Substitutions in a nanobody against a glutamine amidotransferase

The target is a glutamine amidotransferase from Alphaproteobacteria.

Target sequence: MFTLTISDKPIAITNADEEEARELLMSEDFKEDLKYLESEGAPIWDGFATLNVRPATEEEKAEFEGADFDDEEDEDDDEEDGPYIMFLVDVTDPDEADED

Starting nanobody, numbered sequentially rather than by an antibody scheme: QVQLVESGGGLVQPGGSLRLSCAASGFYAKYLYGSHMGWFRQAPGQGLEAVAAIRLIPRRTYYADSVKGRFTISRDNSKNTLYLQMNSLRAEDTAVYYCAASQRVDYLPFEYYDYWGQGTLVTVSS

All structures and outcomes here are computed rather than measured, with effects on binding inferred from models of the complex.

1. Problem: The nanobody receives Ile57→Leu/Tyr112→Asn. In CDR2, Ile57 rests against target Leu37, while Tyr112 in CDR3 has no consistent partner. How does this variant compare with the start? Solution: It is expected to be a stronger binder and becomes the current lead. Leu57 reaches target Phe87 and Val91 as well as Leu37, and Asn112 grazes target Asp81. Binder Val105 gains contact with target Pro83, and binder Tyr107 with target Ser27 and Asp29. Leucine branches farther from the backbone and may fit the hydrophobic patch better, though neither substitution is tested alone.

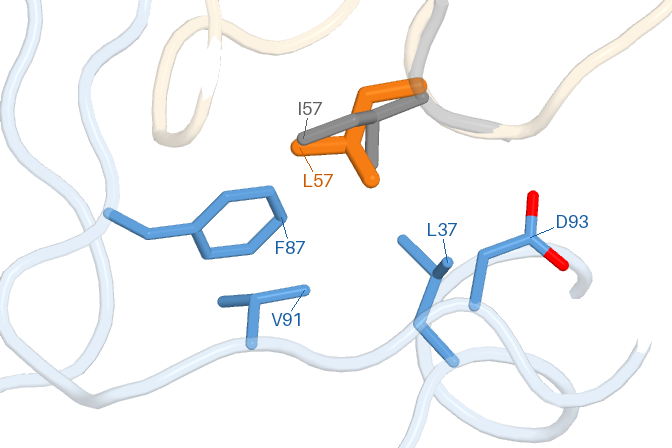
Ile57→Leu beside target Leu37, Phe87 and Val91, with the old side chain gray, the new one orange and target residues blue. Each close-up shows one of several predicted models, with close polar atoms joined by dashes; the discussion ignores those that don't recur across predictions.

2. Problem: Binder Arg59 forms a salt bridge with target Glu96, and Val105 in CDR3 lies against target Pro83 and Ile85. What does Arg59→Tyr/Val105→Trp do? Solution: The pair is expected to reduce affinity. Tyr59 keeps a backbone hydrogen bond to target Asp93 and still touches Glu96, but cannot pair with its charge. Trp105 contacts target Leu24 and Ile85 and retains a backbone bond to Pro83. The missing salt bridge is a plausible cost, although the indole may also fit poorly.

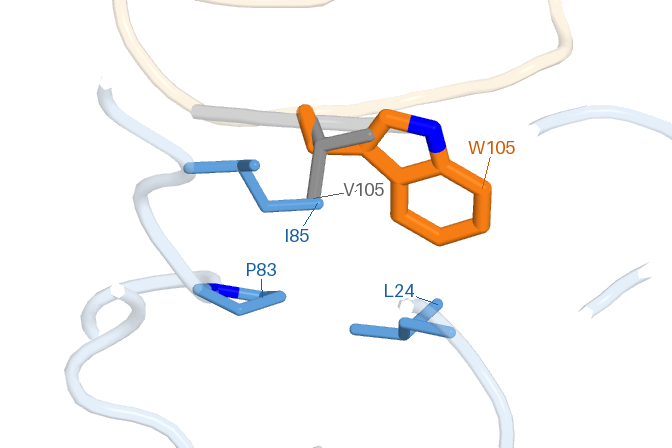
Val105→Trp with target Leu24, Pro83 and Ile85.

3. Problem: Binder Arg104 runs along target Asp81, Gly82, Pro83 and Tyr84, while Val105 meets target Pro83 and Ile85. How does Arg104→Gly/Val105→Tyr fare? Solution: The calculation disfavors it. Tyr105 contacts target Leu24 and Ile85, but Gly104 only skims the target loop, and binder Tyr107 loses its hydrogen bond to target Ser27. Glycine probably gives up useful packing and makes CDR3 more flexible.

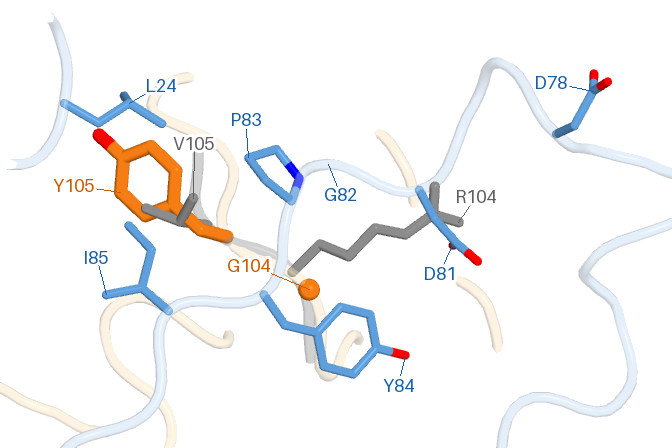
Arg104→Gly/Val105→Tyr with target Leu24 and the stretch from Asp81 to Ile85.

4. Problem: In CDR1, Gly26 and Tyr28 brush target Asp68, with Tyr28 also near Phe69. Binder Arg104 covers the target loop from Asp81 to Tyr84. What follows from Gly26→Tyr/Tyr28→Ile/Arg104→Tyr? Solution: A weaker binder is expected. Tyr26 stays peripheral and Ile28 makes no lasting contact, while Tyr104 hydrogen-bonds to target Asp81 and Tyr84. Binder Val105 and Tyr107 both lose interactions. The new bonds may not repay the loss of a positive charge beside an acidic loop, but the three effects cannot be separated.

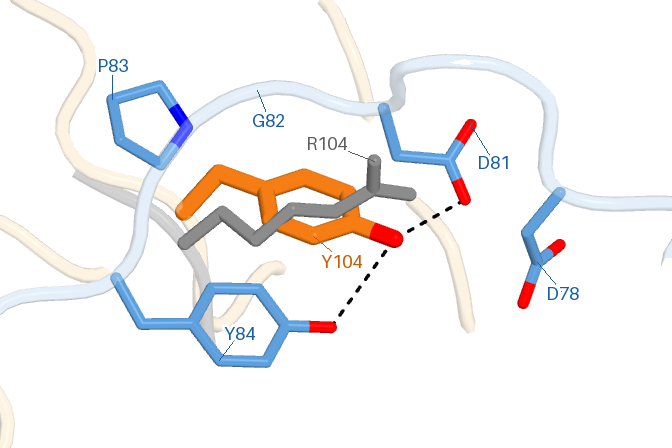
Arg104→Tyr with target Asp81, Gly82, Pro83 and Tyr84.

5. Problem: Binder Gly26 lies just within reach of target Asp68, and Arg55 in CDR2 forms a salt bridge with target Asp33. What is the effect of Gly26→Asp/Arg55→Ser? Solution: This variant is disfavored by the calculation. Neither new residue engages the target consistently, and binder Tyr107 lets go of target Ser27 and Asp29. Besides removing the salt bridge, the pair makes the binder more negative, which probably suits this acidic surface poorly.

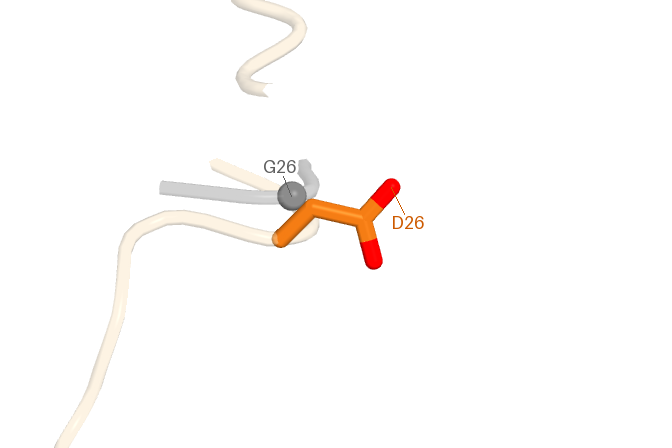
Gly26→Asp, with no target residue near enough to be drawn.

6. Problem: Pro58 in CDR2 nestles against target Asp33, Tyr36 and Leu37 at the end of a helix, and binder Arg104 lines the target loop around Gly82. How does Pro58→Lys/Arg104→Phe compare with the current lead? Solution: It is expected to be a far weaker binder. The nanobody cannot be placed reliably on the target, so there are no new contacts to explain the result. Disturbing two separate contact patches at once may be responsible.

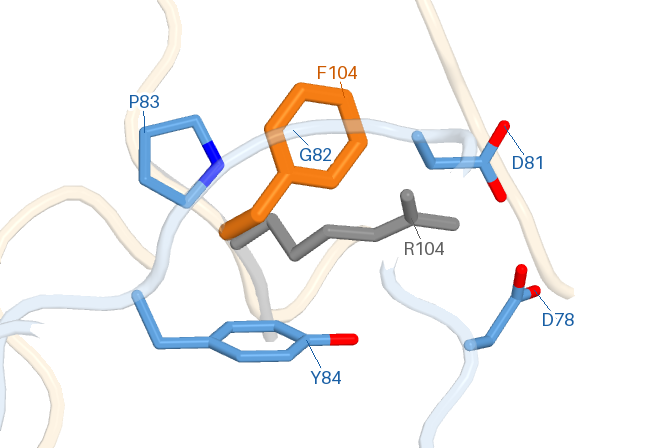
Arg104→Phe with target Asp81, Gly82, Pro83 and Tyr84.

7. Problem: Binder Tyr28 lightly touches target Asp68 and Phe69, while Pro58 sits against target Asp33, Tyr36 and Leu37. What happens with Tyr28→Asp/Pro58→Tyr? Solution: The calculation strongly disfavors it. Asp28 has no regular partner, and Tyr58 keeps target Asp33 and Tyr36 but misses Leu37. The nanobody shifts, making new CDR1 contacts but breaking the backbone bond between its Tyr31 and target Phe87. Compact, rigid proline may be needed to seat CDR2, and the added negative charge could also contribute.

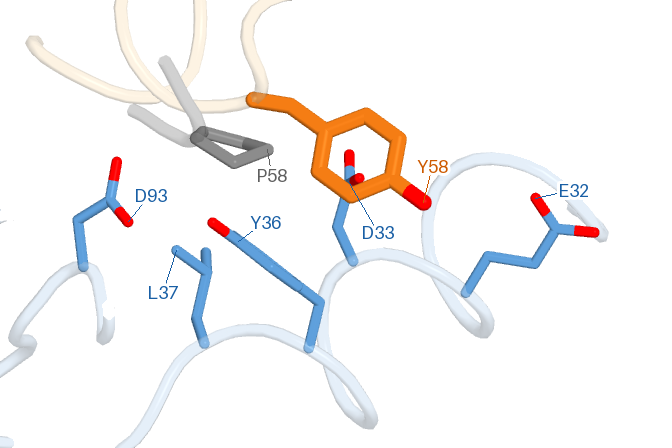
Pro58→Tyr with target Asp33, Tyr36 and Leu37.

8. Problem: Tyr33 in CDR1 contacts target Phe30, Ile85 and Phe87, hydrogen-bonds to Asp33 and pairs with the Ile85 backbone. Binder Pro58 meets target Asp33, Tyr36 and Leu37. What does Tyr33→Ala/Pro58→Ser do? Solution: It is expected to reduce affinity greatly. Ala33 touches only target Ile85 and Phe87, with neither hydrogen bond, and Ser58 bonds to target Asp33 but leaves Tyr36 and Leu37. The nanobody moves and loses its backbone bond to target Phe87. Both rings probably provide packing that small side chains cannot replace.

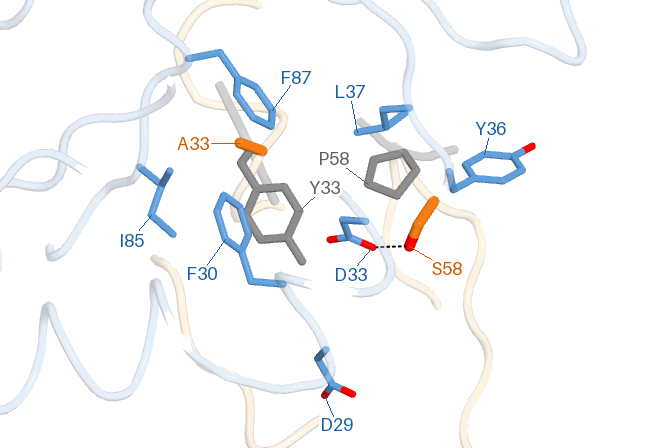
Tyr33→Ala/Pro58→Ser with target Phe30, Asp33, Tyr36, Leu37, Ile85 and Phe87.

9. Problem: Binder Tyr31 bonds to the backbone of target Phe87 and to Asp90, while Gln103 in CDR3 leans on target Phe69 and Tyr84. How does Tyr31→Val/Gln103→Asn fare? Solution: Predicted affinity is about the same, and the current lead stays. Val31 keeps the backbone bond and trades target Asp90 for Met86. Asn103 touches target Tyr84 and bonds to the Phe69 backbone, and binder Tyr115 gains a hydrogen bond to target Asp70. Gains and losses appear to balance.

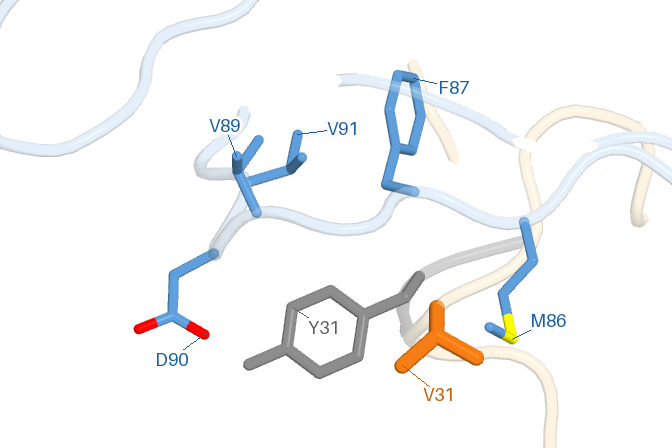
Tyr31→Val with target Met86, Phe87 and Asp90.

10. Problem: Binder Tyr28 skims target Asp68 and Phe69, and Gln103 contacts target Phe69 and Tyr84. What comes of Tyr28→Lys/Gln103→Glu? Solution: A much weaker binder is expected. Lys28 settles against target Phe69, while Glu103 retains only target Tyr84. Binder Tyr31 and Tyr107 lose hydrogen bonds. Glutamate resembles glutamine in shape, so repulsion from the acidic target is a reasonable suspect, though Lys28 may share the responsibility.

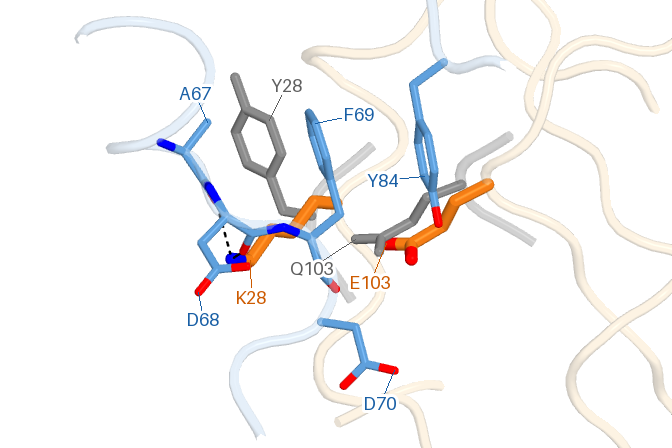
Tyr28→Lys/Gln103→Glu with target Asp68, Phe69, Asp70 and Tyr84.

11. Problem: Binder Tyr28, Leu32 and Gln103 all border target Phe69, with Leu32 also touching target Met86 and Gln103 target Tyr84. What is the effect of Tyr28→Arg/Leu32→Trp/Gln103→Leu? Solution: The calculation shows no clear preference, so the current lead is kept. Trp32 spreads across target Phe64, Ala67, Phe69, Tyr84, Ile85 and Met86. Leu103 preserves glutamine's partners, and Arg28 remains marginal. Binder Val105 exchanges packing partners and Tyr107 loses a hydrogen bond, which may offset the broader contact.

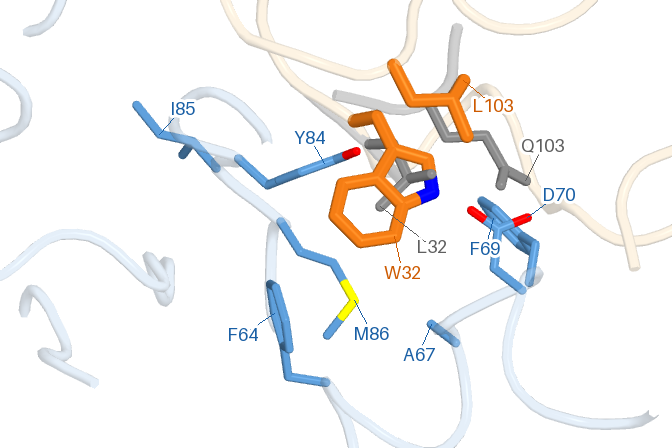
Leu32→Trp/Gln103→Leu with target Phe64, Ala67, Phe69, Tyr84 and Met86.

12. Problem: Binder Tyr31 hydrogen-bonds to target Phe87 and Asp90, and Arg104 follows the target loop from Asp81 to Tyr84. How does Tyr31→Leu/Arg104→Gly compare? Solution: The pair is disfavored by the calculation. Leu31 holds only the backbone bond to Phe87, Gly104 hardly reaches the loop, and the salt bridge between binder Arg59 and target Glu96 disappears. As in variant 3, removing the arginine side chain is a likely cost.

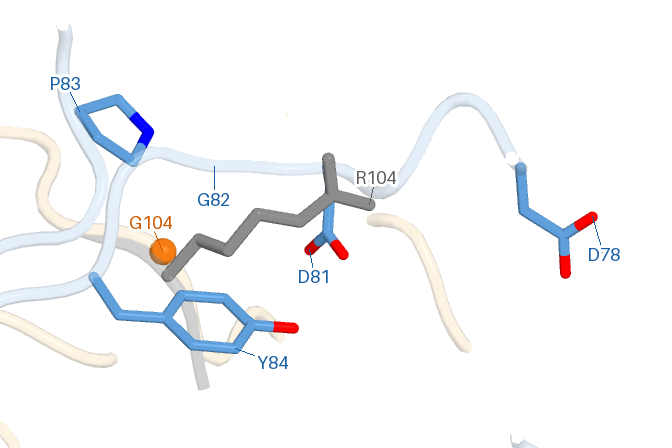
Arg104→Gly with target Asp81, Gly82, Pro83 and Tyr84.

13. Problem: Ser35 in CDR1 has no consistent target contact, while binder Val105 touches target Ile85 and Pro83 and bonds to the latter's backbone. What does Ser35→Ala/Val105→Tyr do? Solution: It is expected to enhance affinity, and both substitutions join the current lead. Tyr105 keeps the backbone bond and spans target Ile85 and Leu24, although binder Tyr107 loses target Ser27 and Asp29. The longer reach to hydrophobic Leu24 may help, as might an indirect effect of Ala35, which stays off the interface. This suggests that Gly104 was the main liability in variant 3.

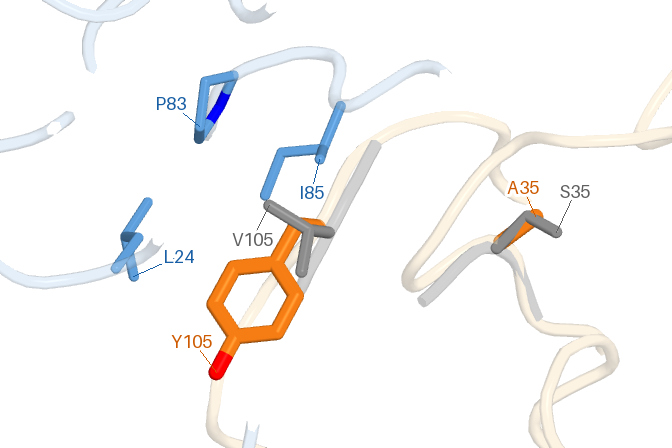
Ser35→Ala/Val105→Tyr with target Leu24, Pro83 and Ile85.

14. Problem: Binder Tyr31 now contacts target Val91 as well as bonding to Phe87 and Asp90. Binder His36 has no stable target partner, and Asp106 grazes target Asp81. What follows from Tyr31→Leu/His36→Arg/Asp106→Phe? Solution: The calculation favors this variant, which becomes the current lead. Leu31 retains the backbone bond and fits against target Phe87, Asp90 and Val91. Neither Arg36 nor Phe106 makes lasting contact, but both substitutions shift the net charge in the positive direction, which may suit the acidic target. Leu31 also appears in disfavored variant 12, so it cannot simply take the credit.

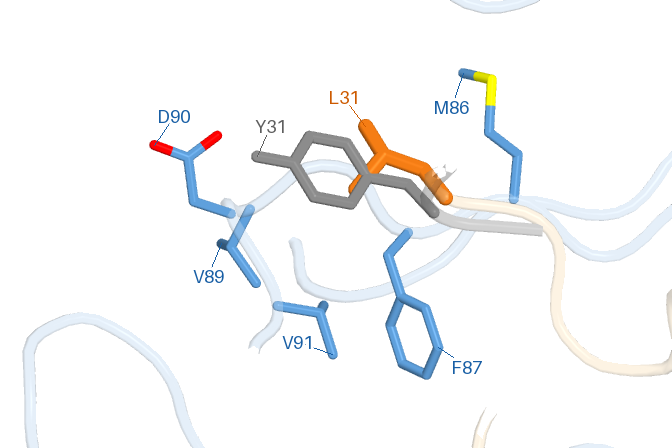
Tyr31→Leu with target Phe87, Asp90 and Val91.

15. Problem: Binder Leu31 rests on target Phe87, Asp90 and Val91, binder Tyr33 bonds to target Asp33 amid hydrophobic neighbors, and Gln103 meets target Phe69 and Tyr84. How does Leu31→Ile/Tyr33→Met/Gln103→Trp fare? Solution: It is expected to be a far weaker binder. Met33 keeps tyrosine's packing partners but lacks the bond to Asp33. The side chain of Ile31 moves to target Met86, Trp103 loses target Phe69, and the nanobody repositions. The missing ring and hydroxyl may matter, as may the extra bulk at 103.

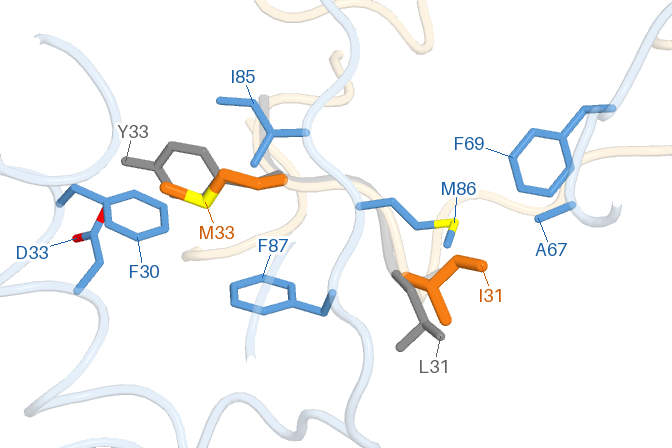
Leu31→Ile/Tyr33→Met with target Phe30, Asp33, Ile85, Met86 and Phe87.

16. Problem: Binder Leu57 sits among target Leu37, Phe87 and Val91. In CDR3, Asn112 brushes target Glu80, Asp81 and Gly82, and Tyr115 just reaches target Asp70. What happens with Leu57→Phe/Asn112→Pro/Tyr115→Leu? Solution: A large reduction in affinity is expected. Phe57 only grazes target Leu37 and Asp93, Pro112 contacts target Asp81, and Leu115 is disengaged. Binder Leu31 loses target Val91, and binder Arg60 loses its salt bridge with target Asp33. Phenylalanine may be too large for the patch, while proline could also distort CDR3.

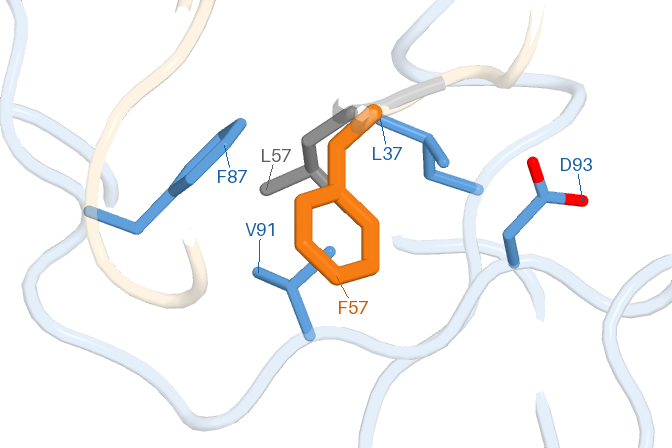
Leu57→Phe with target Leu37, Phe87, Val91 and Asp93.

17. Problem: Binder Tyr28 now lies against target Asp68 and Phe69, while Asn112 skirts the target loop around Asp81. What is the effect of Tyr28→Phe/Asn112→Ser? Solution: Expected affinity is essentially unchanged, and the current lead stands. Phe28 makes only glancing contact with target Asp68, and Ser112 has no regular partner. These peripheral interactions seem to contribute little.

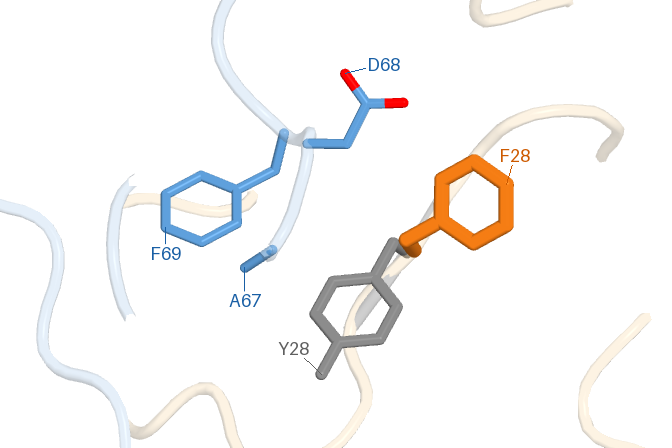
Tyr28→Phe with target Ala67, Asp68 and Phe69.

The best design overall is variant 14, which carries Tyr31→Leu/Ser35→Ala/His36→Arg/Ile57→Leu/Val105→Tyr/Asp106→Phe/Tyr112→Asn. It is expected to be a far stronger binder than the start, and its interface is modelled with confidence.

Final sequence: QVQLVESGGGLVQPGGSLRLSCAASGFYAKLLYGARMGWFRQAPGQGLEAVAAIRLLPRRTYYADSVKGRFTISRDNSKNTLYLQMNSLRAEDTAVYYCAASQRYFYLPFENYDYWGQGTLVTVSS

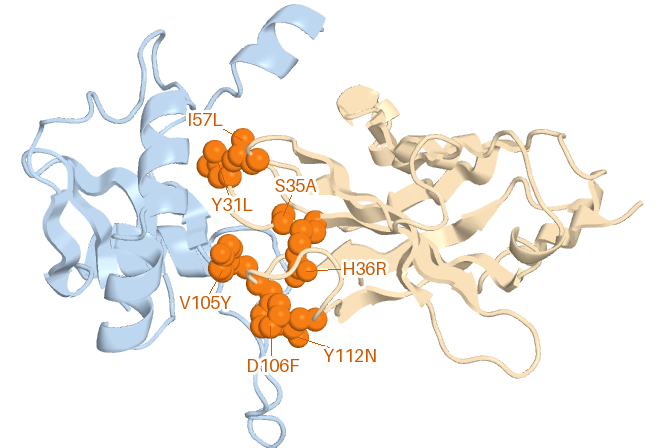
The final complex, with the target pale blue, the binder pale orange and side chains that differ from the start shown as orange spheres.

The predictions favor a binder whose positions 31, 33 and 105 make backbone hydrogen bonds to target Phe87, Ile85 and Pro83, respectively. Around these bonds, they favor Tyr33 for combining hydrophobic packing with a bond to target Asp33, Leu57 against target Leu37, Phe87 and Val91, and compact Pro58 at the helix end. The preferred design also has leucine at 31 and a tyrosine at 105 that reaches target Leu24. Position 32 appears to suit a hydrophobic side chain against target Phe69 and Met86, and position 103 a neutral one of moderate size. Binder Arg59, Arg60 and Arg104 complement target Glu96, Asp33 and Asp81.

The calculation disfavors variants that add acidic residues, remove interface arginines, replace binder Tyr33 or Pro58, or put a large aromatic ring at 57 or 103. Because every variant combines substitutions, these preferences for individual positions remain inferences.